Designing a minibinder for a VapD homolog

How does a small protein hold on to a patch where greasy side chains lie beside polar and acidic ones? It has to cover the former without leaving the latter short of water or partners. That is the problem at this site on the endoribonuclease VapD homolog from Neisseria gonorrhoeae.

Target sequence: MYAISFDLVVADTAQNHPKGISQAYADIGYTLRKFGFTRIQGSLYTCQNEDMANLFSAINELKALPWFPSSVRDIRAFRIEQWSDFTSLVKS

Starting minibinder, 68 residues: SLSPFQKMIRFHRMVGKMTLAEMRQLFRDMRRALRADDRAFAALFDFNRKELSEALSYLGYLIRKREQ

Predicted complex (target, then binder):
Amino acid sequence: MYAISFDLVVADTAQNHPKGISQAYADIGYTLRKFGFTRIQGSLYTCQNEDMANLFSAINELKALPWFPSSVRDIRAFRIEQWSDFTSLVKS
Amino acid sequence: SLSPFQKMIRFHRMVGKMTLAEMRQLFRDMRRALRADDRAFAALFDFNRKELSEALSYLGYLIRKREQ
């Protein structure tokens, strides 16, 4: 699967987004969901489809948000071969 | 050597310097090359067949965005 991870500069996001930081995260989630990316945790999204056209289109849609280029600290993508949720193991 | 993501980033940057007319011509050439399995054409971009196909699809998306 493919993953997208990003880090927003909170101060810049609050200044640049017309409706504040919570709406900024909601807009990112809405944008990425259109390309099959679902949020796992925080700013980490995954998509089962390993199609680079889909990944790059999703990234370009984030770039197209007027507030995003000036508010993002970094954004990375990577391919995940194996992934597991260890929460229940740790909490047992 | 470049990873598949780095090849696509390079492709994105190259297309970003093109006019819409140039993008459409590239799309036609890439589609023709993909249909013909023209590996020499794909090699101009350091693409295998799968990467050429993905780049063609992404170029289609970029063309549609410009036409809006």

All structures and binding outcomes here are computed, and none comes from an experiment.

The binder begins with helices 1 and 4 against the target. Each mutant is compared with the parent, the best design so far. Replacements are always in the binder, and target residues are identified as such.

1. Problem: What does F5K/M8Y/K65F do in helices 1 and 4? Solution: Predicted affinity falls sharply, and no reliable pose emerges. In the parent, F5 nestles among target Y2, M52, L55, A77 and F78, M8 meets target M52 and F56, and K65 forms a salt bridge with target E61. Burying lysine in a greasy site is probably costly, but any of the replacements could contribute.

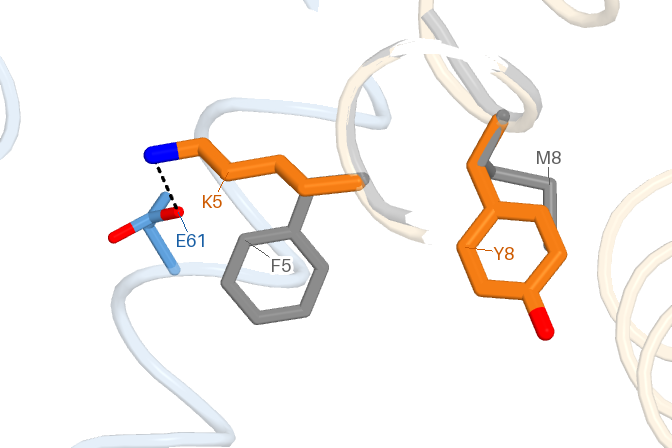
F5K/M8Y near target E61, with the old binder overlaid on the new pose; old side chains are gray, new ones orange and target residues blue. Only one of the repeated predictions is pictured each time, with dashes for its possible hydrogen bonds; the discussion ignores those that don't recur across predictions.

2. Problem: What happens when Y58F removes a hydroxyl from helix 4? Solution: Predicted affinity holds about level, and the parent stays. Either ring rests on target A53, F56 and S57, suggesting that the ring supplies these contacts. Elsewhere, binder H12 gains a hydrogen bond to target N60.

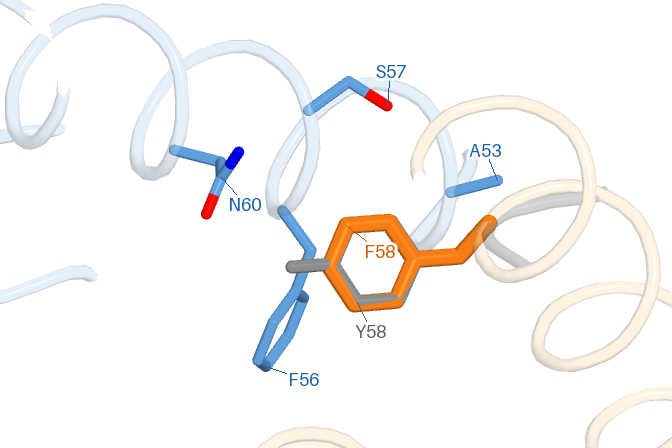
Y58F with target A53, F56, S57 and N60.

3. Problem: How does H12S in helix 1 fare? Solution: The mutant is predicted to bind far better and becomes the parent. Histidine only grazes target N60 and K63, and serine makes no lasting contact. A smaller side chain may relieve crowding at the rim, although the contacts alone do not explain so large a gain.

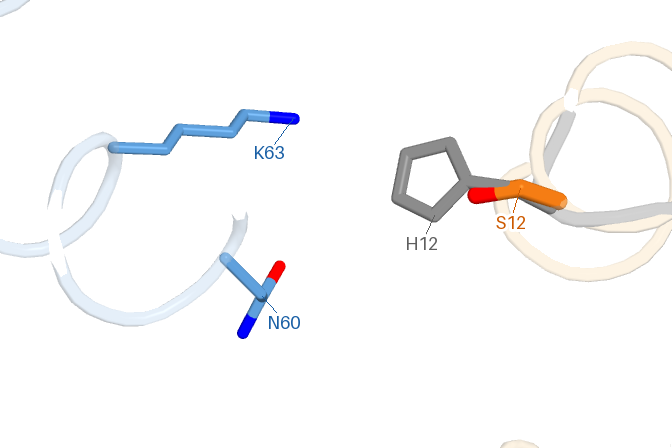
H12S with target N60 and K63.

4. Problem: Does A43G in helix 3 make a difference? Solution: The modelled interaction is essentially unchanged, so the parent is kept. Neither residue engages the target, and glycine's usual cost to a helix does not show here.

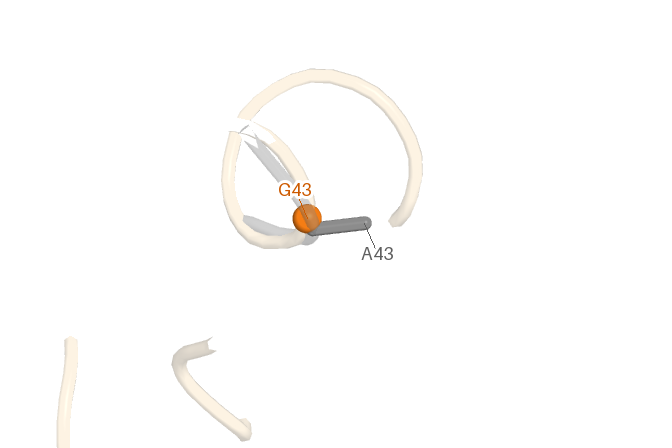
A43G, with no target residue close enough to draw.

5. Problem: What about A40S, also in helix 3? Solution: Predicted binding stays about the same, and the replacement is set aside. Serine adds a hydroxyl at a position that has no steady contact with the target before or after.

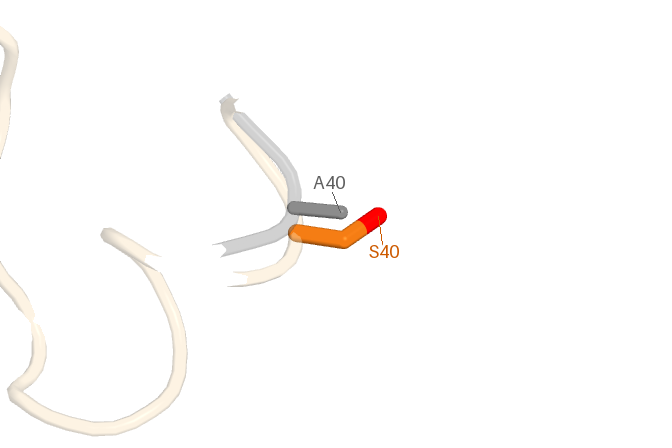
A40S, with no target residue in range.

6. Problem: What follows from I9A/E54Q/Y58F in helices 1 and 4? Solution: The modelled interaction gets much weaker. A9 still touches target F56, with less side chain to offer. Q54 avoids E54's like-charge encounter with target D51 and stays against target M52, but loses the hydrogen bond to that residue's backbone. F58 keeps the ring's contacts and adds target N60. Meanwhile, binder Y61 meets target F35, giving up its packing against target N60 and E61 and its hydrogen bond to the former. The cost cannot be assigned to one replacement.

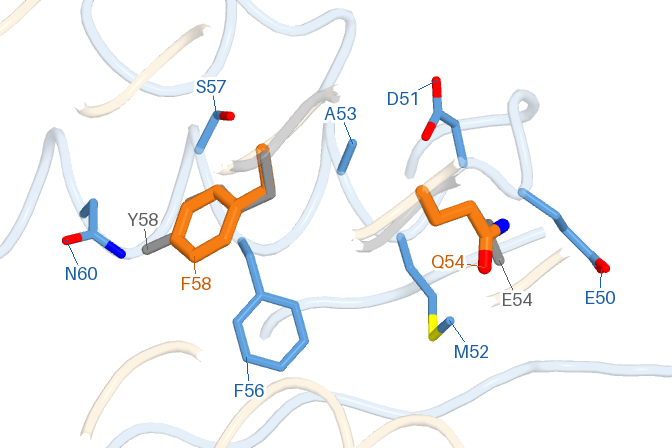
Y58F/E54Q with target E50, D51, M52, A53, F56, S57 and N60.

7. Problem: How do the same helices respond to P4L/F5M/Y58I? Solution: By the model, this mutant is far less likely to bind. With no dependable pose, neither P4's contact with target M52 nor the broad contacts of F5 and Y58 have clear successors. All the new residues are hydrophobic, which suggests that shape matters as well as greasiness.

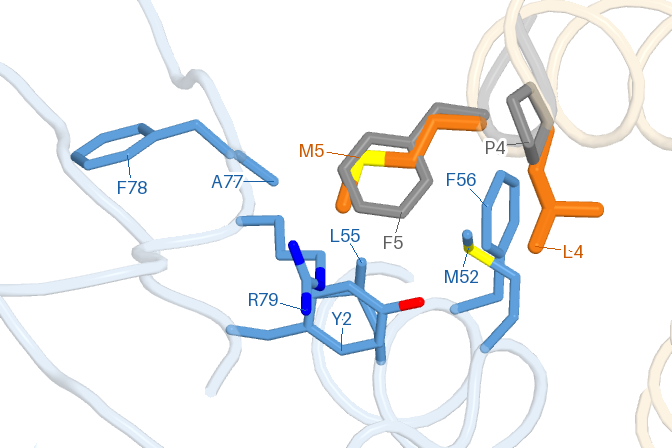
F5M/P4L with target Y2, M52, L55, F56, A77, F78 and R79.

8. Problem: What is the effect of M8S/E54L/Y61S, again in helices 1 and 4? Solution: Predicted affinity drops steeply, and the binder's placement becomes uncertain. The parent's Y61 lies along target S57, N60 and E61, hydrogen bonding to N60 and E61. Serine is probably too short to stand in for it or for M8, and leucine's side chain cannot make E54's hydrogen bond. These effects are not separated here.

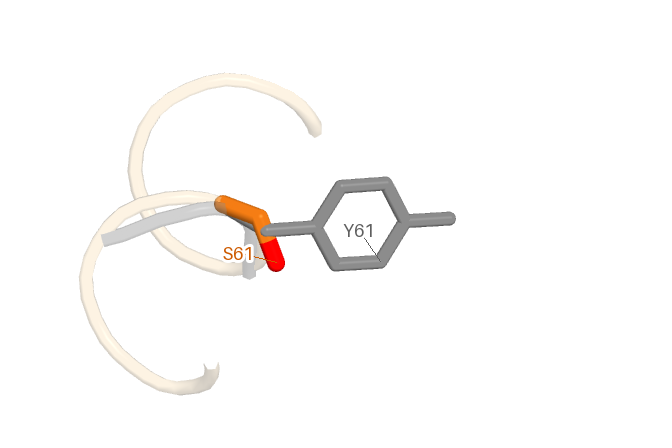
Y61S, with the old binder overlaid on the new pose and no target residue near enough to draw.

9. Problem: Where does I9A/A42F/Y58F, spanning helices 1, 3 and 4, lead? Solution: The mutant is predicted to bind far worse. A9 and F58 keep their predecessors' partners, and position 42 has none on the target. The losses appear elsewhere: F5 leaves target F78, M8 leaves target M52, and Y61 loses its hydrogen bond to target N60. Together, the replacements may shift how the helices sit.

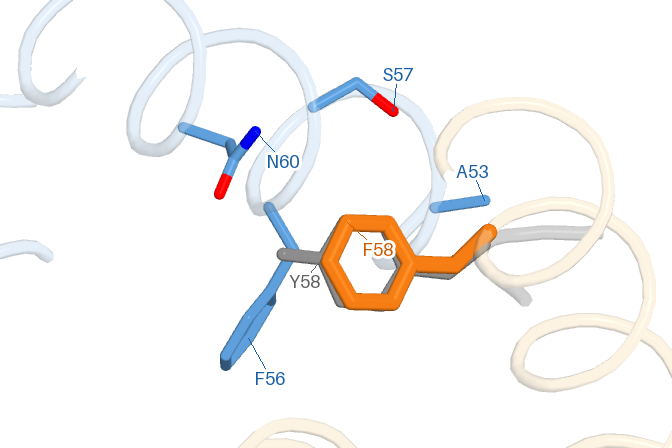
Y58F with target A53, F56, S57 and N60.

10. Problem: What does K17A/A43G/E54Q do across those three helices? Solution: Predicted affinity falls. Positions 17 and 43 stay off the interface. Q54 again touches target M52 without bonding to its backbone, while Y61 gains a hydrogen bond to the backbone of target S57. E54's bond may be worth more than relief from repulsion by target D51, though E54Q is not tested alone.

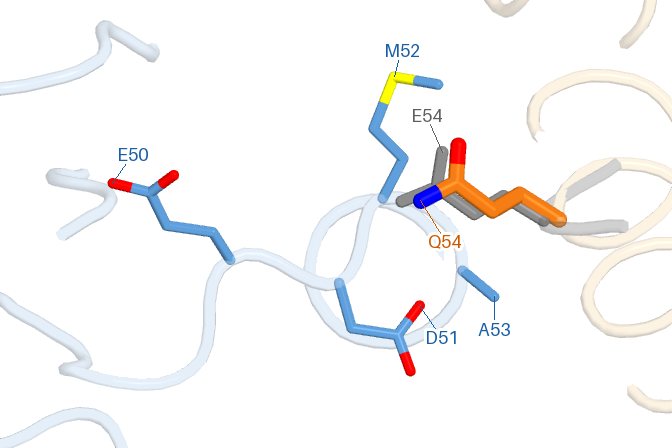
E54Q with target E50, D51, M52 and A53.

11. Problem: What happens when F5Y adds a hydroxyl in helix 1? Solution: The modelled interaction weakens greatly. Tyrosine retains target Y2, M52 and L55 but loses target A77 and F78, both on a strand. This lone replacement suggests that the hydrophobic site accommodates a longer ring with a polar tip poorly.

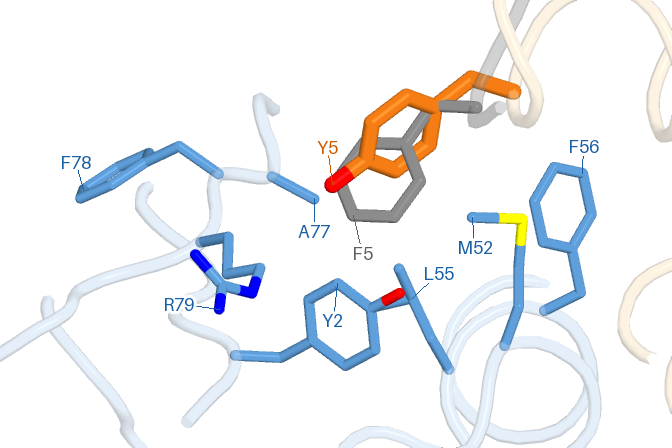
F5Y with target Y2, M52, L55, F56, A77, F78 and R79.

12. Problem: How does S3T/A40S/A55G fare, in the opening loop and helices 3 and 4? Solution: Predicted affinity rises slightly, and all three replacements join H12S in the parent. None of these positions holds a steady target contact in either design, so the contacts leave the small gain unexplained.

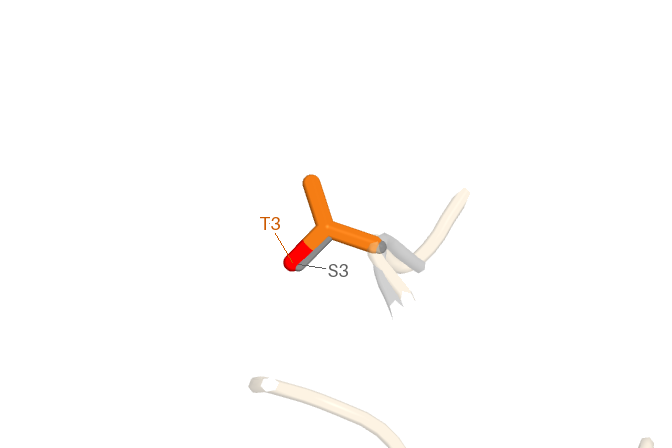
S3T, with no target residue close enough to draw.

13. Problem: What comes of F5Q/E51W/L62T in helices 1 and 4? Solution: Binding becomes far less likely, by the model, and no trustworthy pose is found. In the parent, E51 only brushes target M52, as L62 does target N60. Putting a polar amide in place of F5's well-packed ring is the likeliest cause, though the others may contribute.

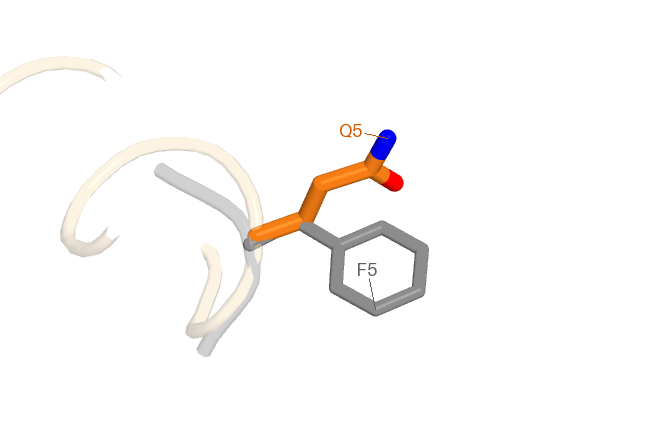
F5Q, with the old binder overlaid on the new pose and no target residue in range.

14. Problem: What does Y58F do in helix 4 of the current parent? Solution: This time the mutant is predicted to bind worse. The ring still lies against target A53, F56 and S57, so the contacts offer no explanation. Since the same replacement is neutral in mutant 2, the hydroxyl's value seems to depend on the rest of the binder.

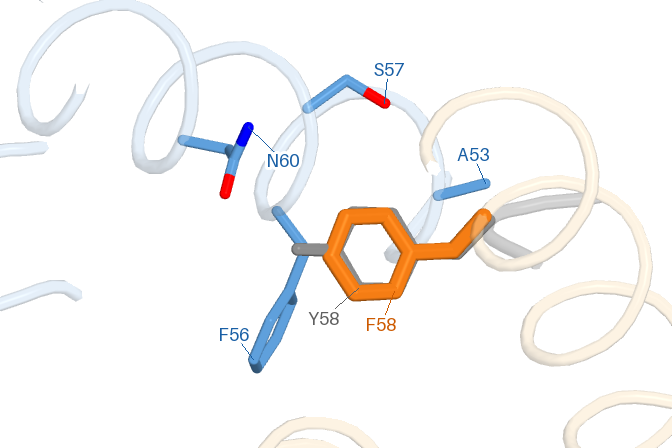
Y58F with target A53, F56, S57 and N60.

15. Problem: What is the result of G16D/F41Y/L44R in helices 1 and 3? Solution: The modelled interaction gets stronger, and this mutant becomes the parent. Neither the old nor the new residues make lasting target contacts. The added charges and hydroxyl might suit the binder's own surface or fold, but no single replacement can be credited.

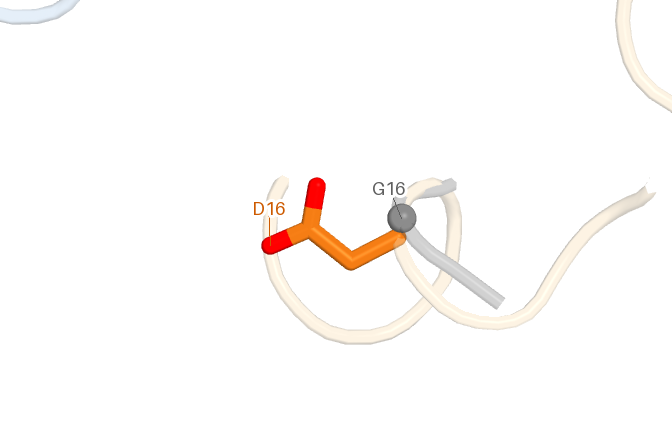
G16D, with no target residue near enough to draw.

16. Problem: Does K17A/L52A/G55A in helices 1 and 4 change anything? Solution: Predicted affinity hardly moves, and the parent stays. The replaced positions remain off the interface. Binder E51 settles against target M52 and Y61 bonds to the backbone of target S57, without a net benefit.

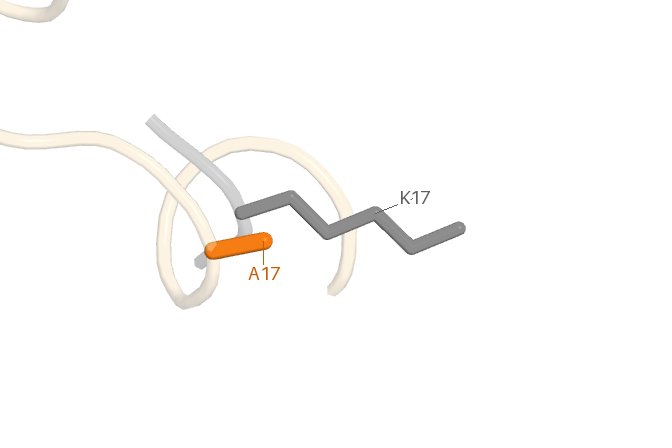
K17A, with no target residue in range.

17. Problem: How about A42F/L52A/G55A in helices 3 and 4? Solution: The mutant is predicted to bind about as well as the parent, which is retained. None of these positions engages the target. E51 again gains contact with target M52, a reminder that an extra contact need not improve a prediction.

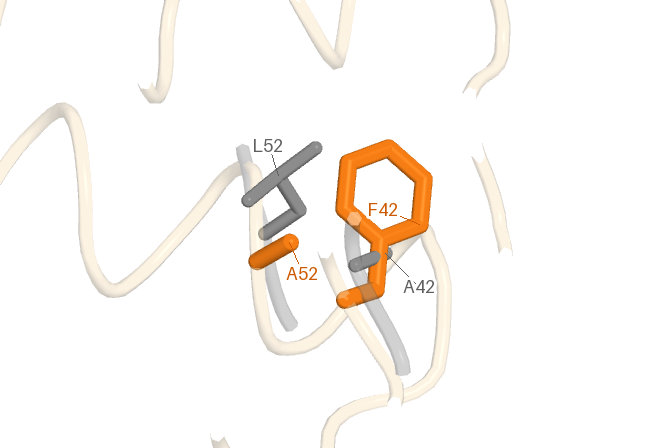
A42F/L52A, with no target residue close enough to draw.

18. Problem: What does I9A/K17A/T19S do in helix 1 and the following loop? Solution: Predicted affinity falls. Positions 17 and 19 have no steady target partners, while position 9 still touches target F56. Alanine probably covers that ring less fully than isoleucine. This fits every mutant containing I9A, although none isolates it.

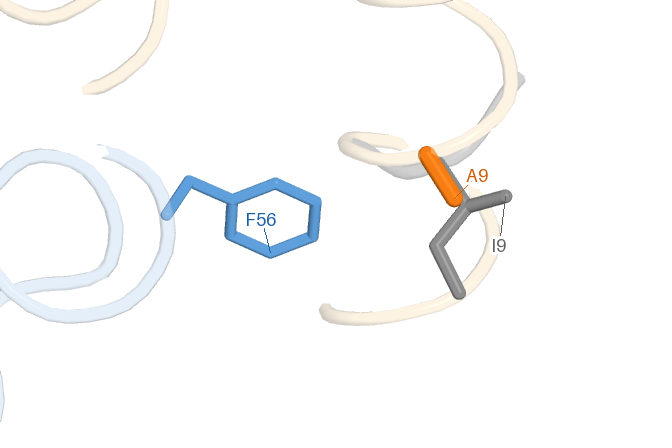
I9A with target F56.

The best design overall is mutant 15, which carries S3T/H12S/G16D/A40S/F41Y/L44R/A55G. It is predicted to bind far better than the start, with a confidently modelled interface.

Final sequence: SLTPFQKMIRFSRMVDKMTLAEMRQLFRDMRRALRADDRSYAARFDFNRKELSEGLSYLGYLIRKREQ

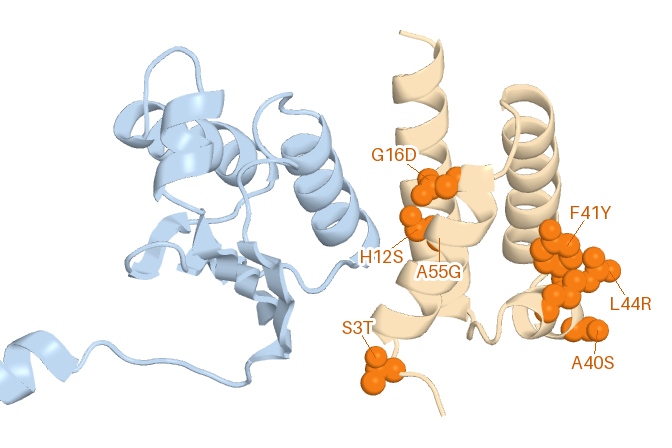
The final complex, with the target pale blue, the binder pale orange and side chains that differ from the start as orange spheres.

What does this target want? The predictions favor a hydrophobic face on helix 1, with P4, M8 and I9 covering target M52 and F56, and phenylalanine at position 5 reaching target Y2, M52, L55, A77 and F78. On helix 4, they favor aromatic packing combined with polar bonds. E54 bonds to the backbone of target M52, Y58 lies over target A53, F56 and S57, Y61 bonds to target N60 and E61, and K65 pairs with target E61.

All of these contacts are present from the start, and the predicted gains come from around them: chiefly a small serine at position 12, with lesser gains from combined replacements off the interface. The clearest thing to avoid is a polar group at position 5, even a single hydroxyl. Tyrosine is the safer choice at 58. On the less direct evidence of combined replacements, the predictions also disfavor shrinking M8, I9 or Y61, or trading away E54's hydrogen bond to remove its charge.